# Designing a minibinder against an LprI-like domain

How can a small helical protein grip a surface that mixes oily side chains, opposite charges and exposed loop backbone? Burying the oily parts is favorable, but polar groups that give up water need new partners. This is the problem posed by a site on the lysozyme inhibitor LprI-like N-terminal domain-containing protein from Enterobacterales.

Target sequence: MKLFSVLSFFIILISASDKDKKNTNEIIEKCMNIKYSPDVIDCMMKKEKETKKAYNKEFEAYLKSELNQDEISRDKESFTKLAREAKEGWDLYSENECLAEAASYEKNNDGYNATYNICLIEKNTQRINYYKEHKH

Starting 84-residue binder: GPEEILAELARKMARIAPPSKALGKAIVLRQAALADDPEDLRRVAEELPRFLGNISEEDQEELLEIMLRYGEARNRARRRRRRR

All structures and outcomes here are computed predictions, and real binding may differ. Each variant is made from, and compared with, the best design so far, called the incumbent. Residues belong to the binder unless marked as the target's.

1. What happens with R30E and N54D, when R30 pairs with target E29 and touches target M32 and N33, and N54 hydrogen-bonds to target E106? The variant is predicted to bind far worse, with no reliable placement. Both new carboxylates may meet repulsion from target glutamates, though their effects cannot be separated.

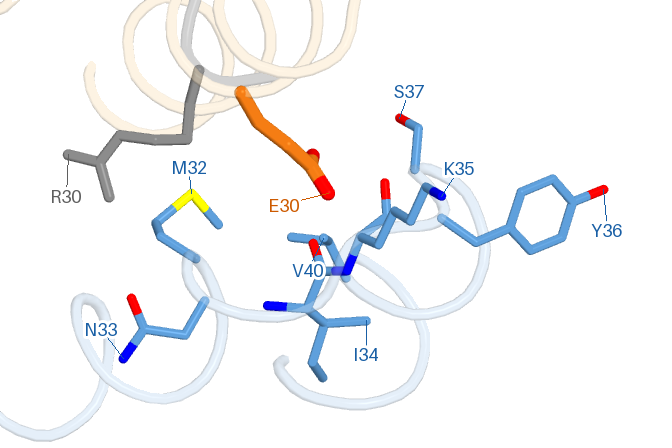
R30E near target M32, N33 and I34, with the old side chain gray, the new one orange and target residues blue. Here and below, any dashes link polar atoms that lie close in one sampled model; the text follows the consensus of the predictions, so the two can differ.

2. Loop residue D36 forms a salt bridge with target K35, so how does D36P fare? It is predicted to bind far worse, and its position on the target is uncertain. Proline removes the charge and restricts the backbone, either of which could be responsible.

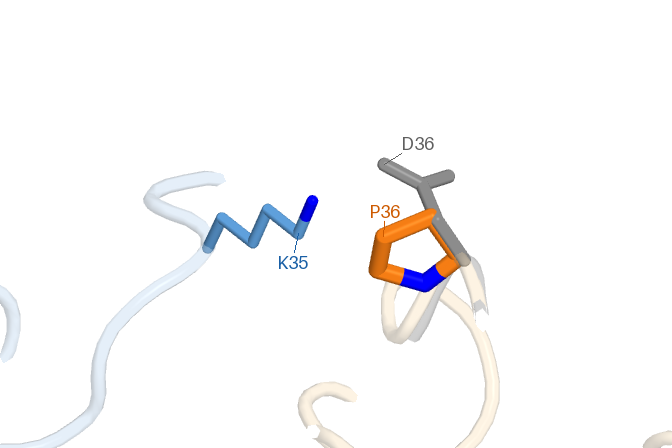
D36P, overlaid on the earlier pose, with target K35.

3. What if R30Y replaces the arginine beside target E29, M32 and N33, while D36R changes the partner of target K35? Predicted binding is again far worse, and no dependable complex emerges. Arginine may repel that lysine, but the tyrosine could also contribute.

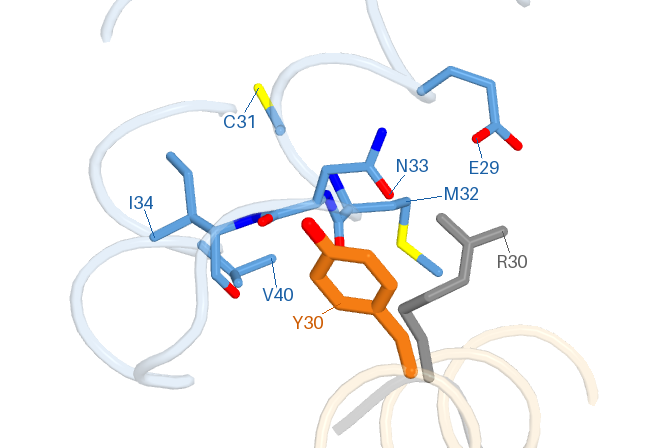
R30Y, overlaid on the earlier pose, with target E29, M32 and N33.

4. How about A7E, off the interface in helix 1, with R50Q in helix 3, where arginine pairs with target D110? This variant is predicted to bind better and becomes the incumbent. Q50 keeps the main-chain bond to target G111, rests against target N109 and D110, and hydrogen-bonds to the latter's backbone, while F51 gains contact with target G111. A neutral amide may suit this backbone, although A7E could share the credit.

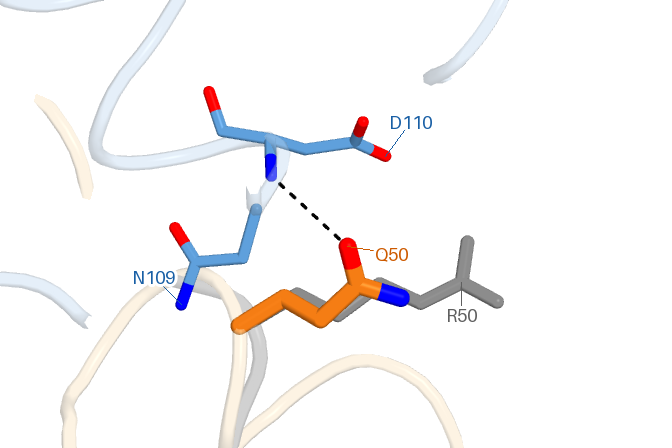
R50Q with target N109 and D110, the old binder overlaid on the new pose.

5. In helix 2, L34 leans on target N33; what does L34V do? The model expects it to bind worse. Valine touches target K35 instead, and that lysine loses its salt bridge with D40 and its backbone hydrogen bond with Q31. The shorter, beta-branched side chain probably unsettles its neighbors.

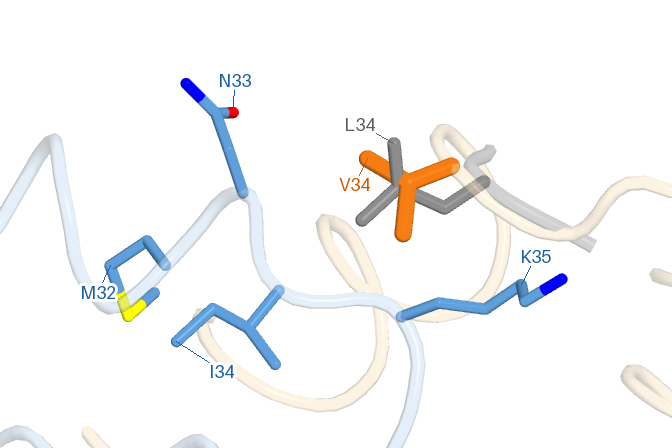
L34V with target M32, N33, I34 and K35.

6. What follows from G24K and Q31R, given that G24's backbone bonds to target Y105 and Q31 bonds to the backbone of target I34, K35 and S37? The pair is predicted to bind far worse, without a credible docking. Either long, charged side chain might crowd a close fit.

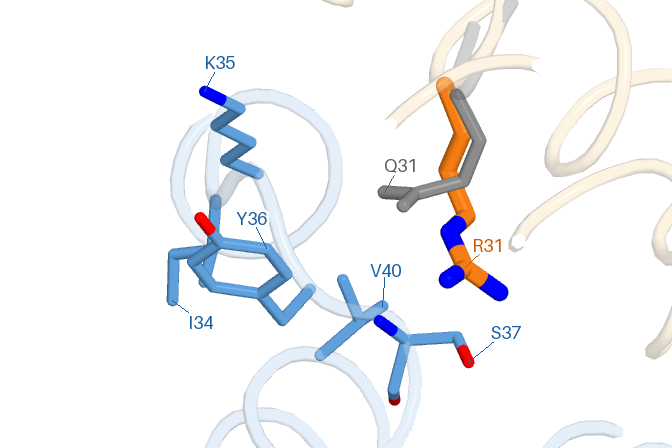
Q31R, overlaid on the earlier pose, with target I34, K35, Y36 and S37.

7. Does E3V matter, at a helix 1 position with no lasting target contact? Predicted binding is about the same. Valine also makes no steady contact, which probably explains this, although E47 now lies near the like charge of target D110.

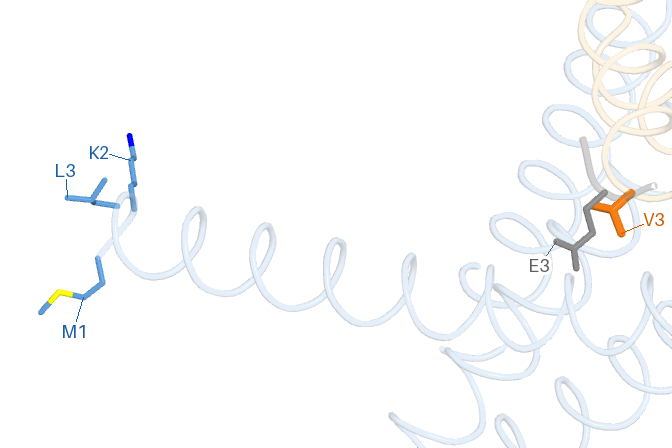
E3V with target M1, K2 and L3.

8. I27 lies against target M32, and R43 against target Y36; how do I27Q and R43V perform? They are predicted to make the design bind far worse, leaving its placement unresolved. Glutamine may be too polar for the methionine, or valine too short to reach the tyrosine.

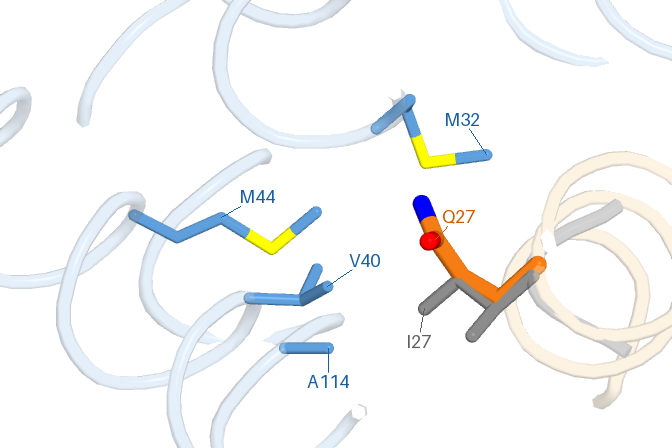
I27Q, overlaid on the earlier pose, with target M32, V40, M44 and A114.

9. What comes of E47S, where the helix 3 glutamate hydrogen-bonds to target S37? The variant is predicted to bind about equally well and is not kept. Serine only grazes that residue, and Q31 loses its bond to the backbone of target K35, suggesting that neither bond is essential.

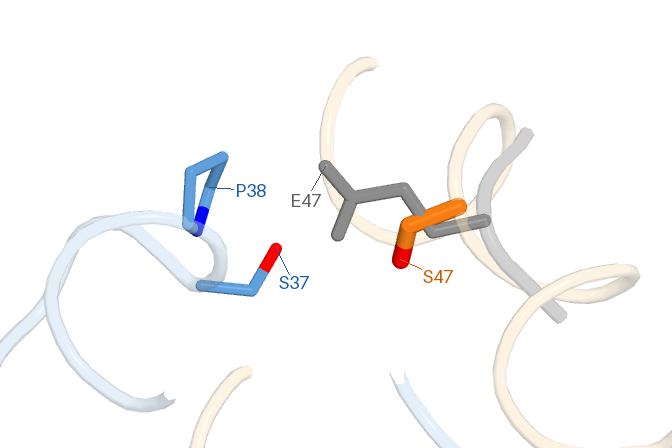
E47S with target S37 and P38.

10. And if E47D shortens that partner of target S37, while A10G alters helix 1 away from the interface? Expected binding is essentially unchanged, so the incumbent stays. Aspartate keeps the hydrogen bond, apparently managing with a shorter reach.

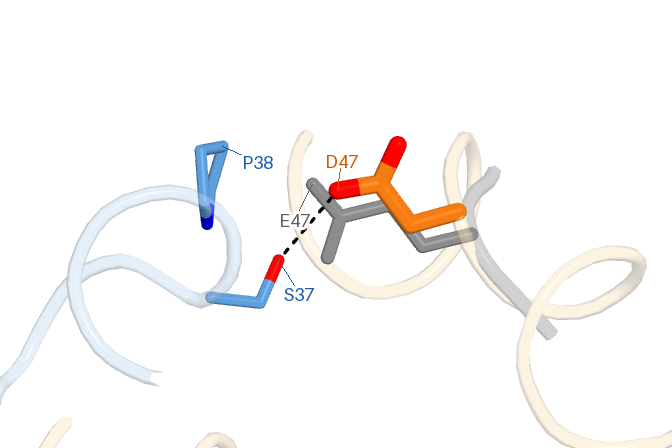
E47D with target S37 and P38.

11. Neither E3 nor helix 2's L29 consistently touches the target, so what do E3S and L29W bring? This variant is predicted to bind far worse, with no trustworthy arrangement. The contacts do not explain it. Since position 3 tolerates valine, suspicion falls on the bulky tryptophan disturbing the binder's fold.

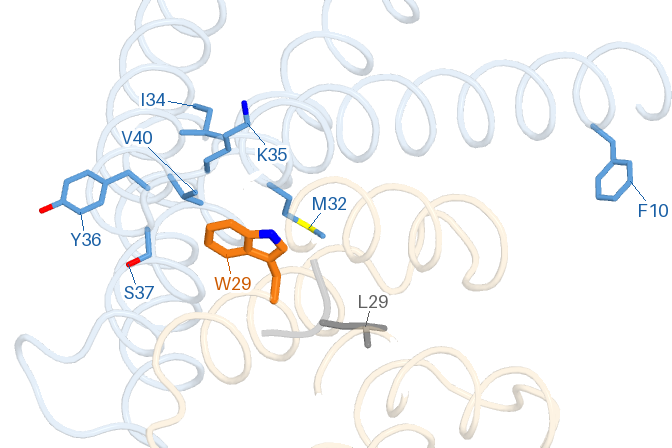
L29W with target F10, M32, I34 and Y36.

12. What about E7K in helix 1 and A22S in helix 2, also at positions without steady target contacts? Binding is predicted to be far worse, and the complex is poorly defined. Direct contacts offer no explanation; charge reversal or reduced helix stability are possibilities.

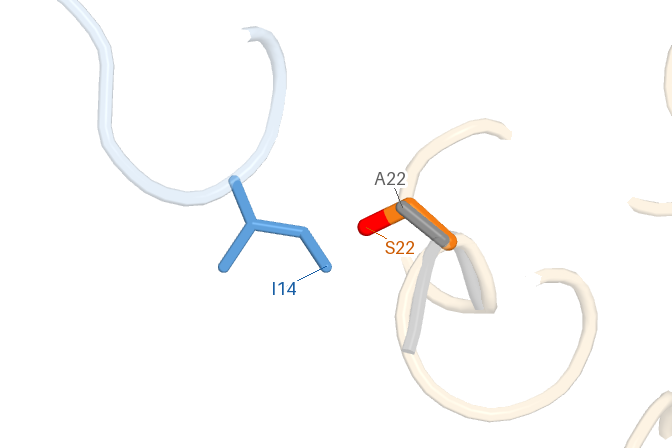
A22S, overlaid on the earlier pose, with target I14.

13. Loop residue K21 bonds to the backbone of target S104 and rests on target Y105; how does K21R fare alongside A33E, at a noncontacting helix 2 position? The variant is predicted to bind better, and both substitutions carry forward. R21 keeps those contacts, adding hydrogen bonds to the side chain of target S104 and, through its own backbone, to target Y105. Meanwhile R30 loses its salt bridge with target E29, and F51 its backbone bond to target Y105. Arginine's richer hydrogen bonding plausibly helps, though E33, still without a partner, may contribute.

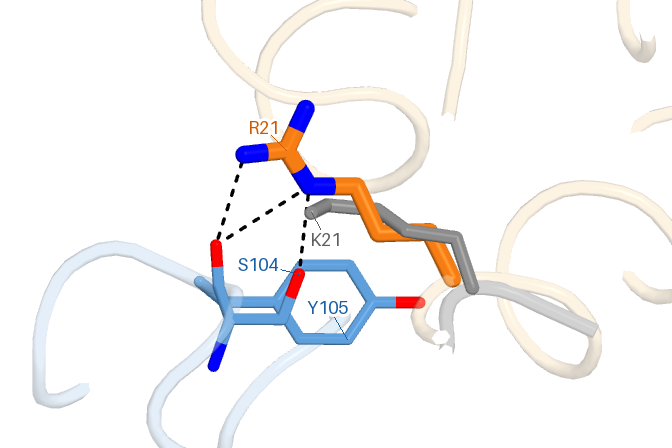
K21R with target S104 and Y105.

14. What does F51L do to a helix 3 position whose ring sits against target S37 and D110? The leucine variant is predicted to bind better and takes over as incumbent. The ring's contacts go, and the backbone bond to target Y105 returns. E47 shifts from target S37 toward target P38 and D110, and L23 leaves target T115. A smaller side chain may let the backbone settle more favorably.

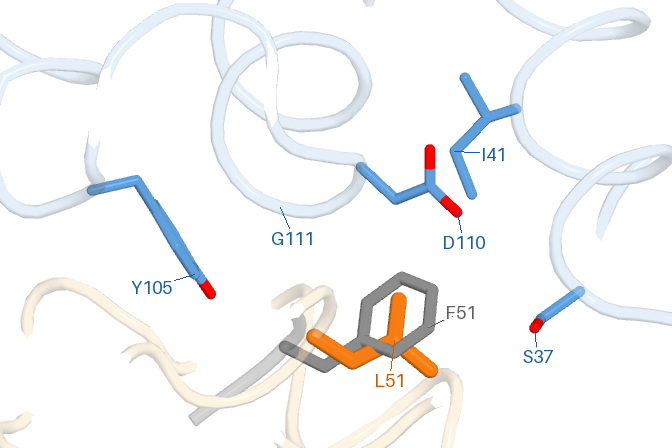
F51L with target S37, I41, Y105, D110 and G111.

15. With L34 now touching target N33 and K35, what is the effect of L34A? It is predicted to bind worse. Alanine only brushes target K35, and the return of R30's salt bridge with target E29 does not compensate. As with valine, lost reach is the likely cause.

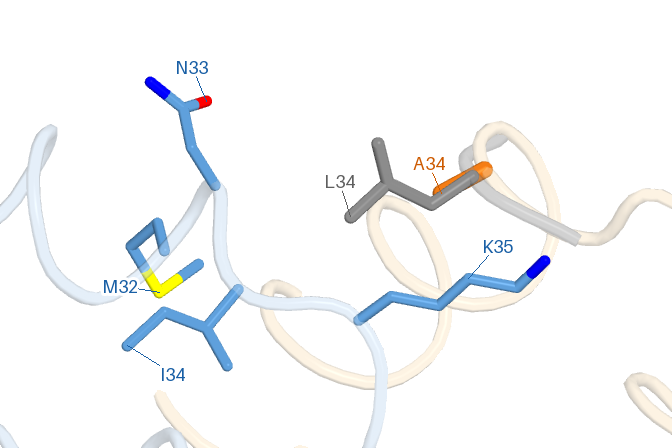
L34A with target M32, N33, I34 and K35.

16. How do R30M and E47R fare, when R30 touches target M32 and bonds to target N33, and E47 touches target P38 near target D110? The prediction is far worse binding, with no convincing placement. Methionine cannot replace arginine's hydrogen bond, a plausible cause, but a large cation at position 47 may also interfere.

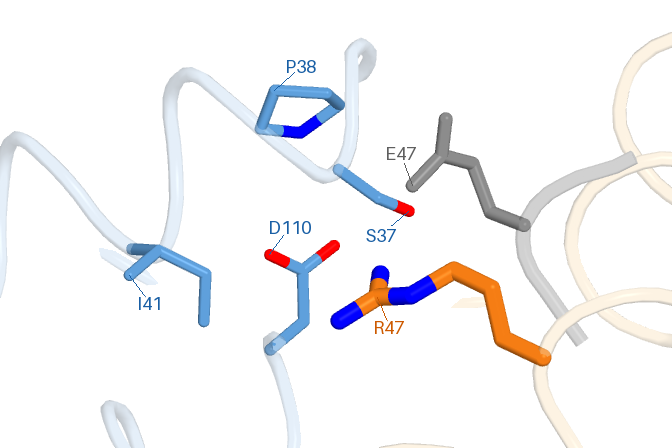
E47R, overlaid on the earlier pose, with target S37, P38, I41 and D110.

17. What results from R21Q and G24V, where R21 engages target S104 and Y105, and G24's backbone bonds to that tyrosine? The variant is predicted to bind far worse. Q21 still touches target Y105 and V24 presses against target Y105 and G111, but their hydrogen bonds vanish. So do those from L51 to target Y105 and from Q50's side chain to the backbone of target D110, despite some new contacts nearby. Valine may wedge the surfaces apart, though losing arginine could matter as much.

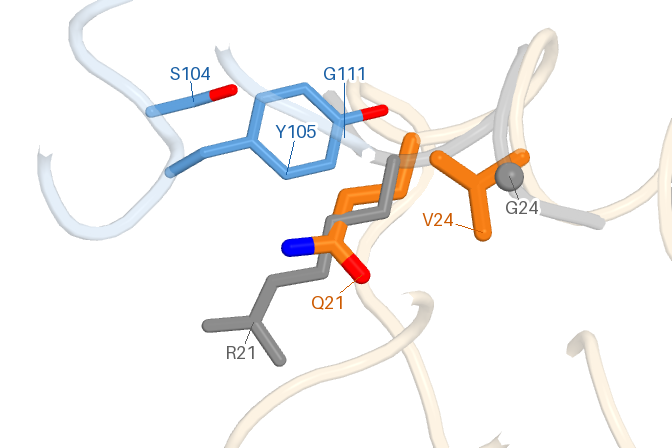
R21Q and G24V with target S104, Y105 and G111, the old binder overlaid on the new pose.

The best design overall is variant 14, carrying A7E, K21R, A33E, R50Q and F51L. It is predicted to bind far better than the start, with a confidently modelled interface.

Final sequence: GPEEILEELARKMARIAPPSRALGKAIVLRQAELADDPEDLRRVAEELPQLLGNISEEDQEELLEIMLRYGEARNRARRRRRRR

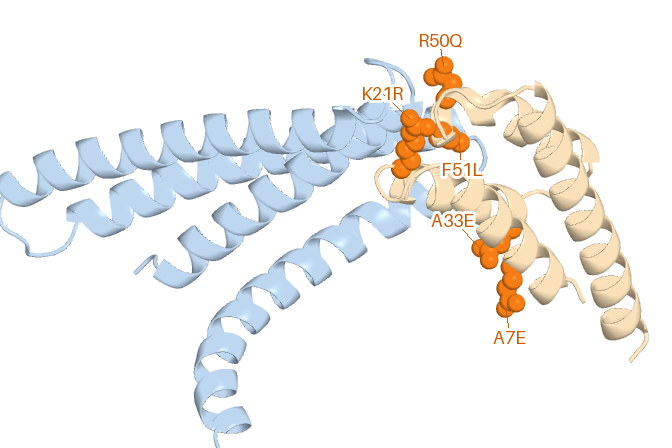
The final complex, with the target pale blue, the binder pale orange and side chains that differ from the start as orange spheres.

The predictions favor a binder that hydrogen-bonds closely to the target's loops: arginine at 21 and glycine at 24 for target S104 and Y105, glutamine at 31 and 50 for exposed backbone, and leucine rather than phenylalanine at 51. Around target M32 to Y36, they favor hydrophobic I27 and L34, long R30 and R43, and acidic D36 and D40 facing target K35. Single substitutions support the choices at 34, 36 and 51; the others rest on paired substitutions or contacts alone. Position 3 tolerates valine, and 47 serine or aspartate. The predictions discourage shortening L34 or placing proline at 36 and, less certainly, replacing R30 or adding bulk at 24 or 29.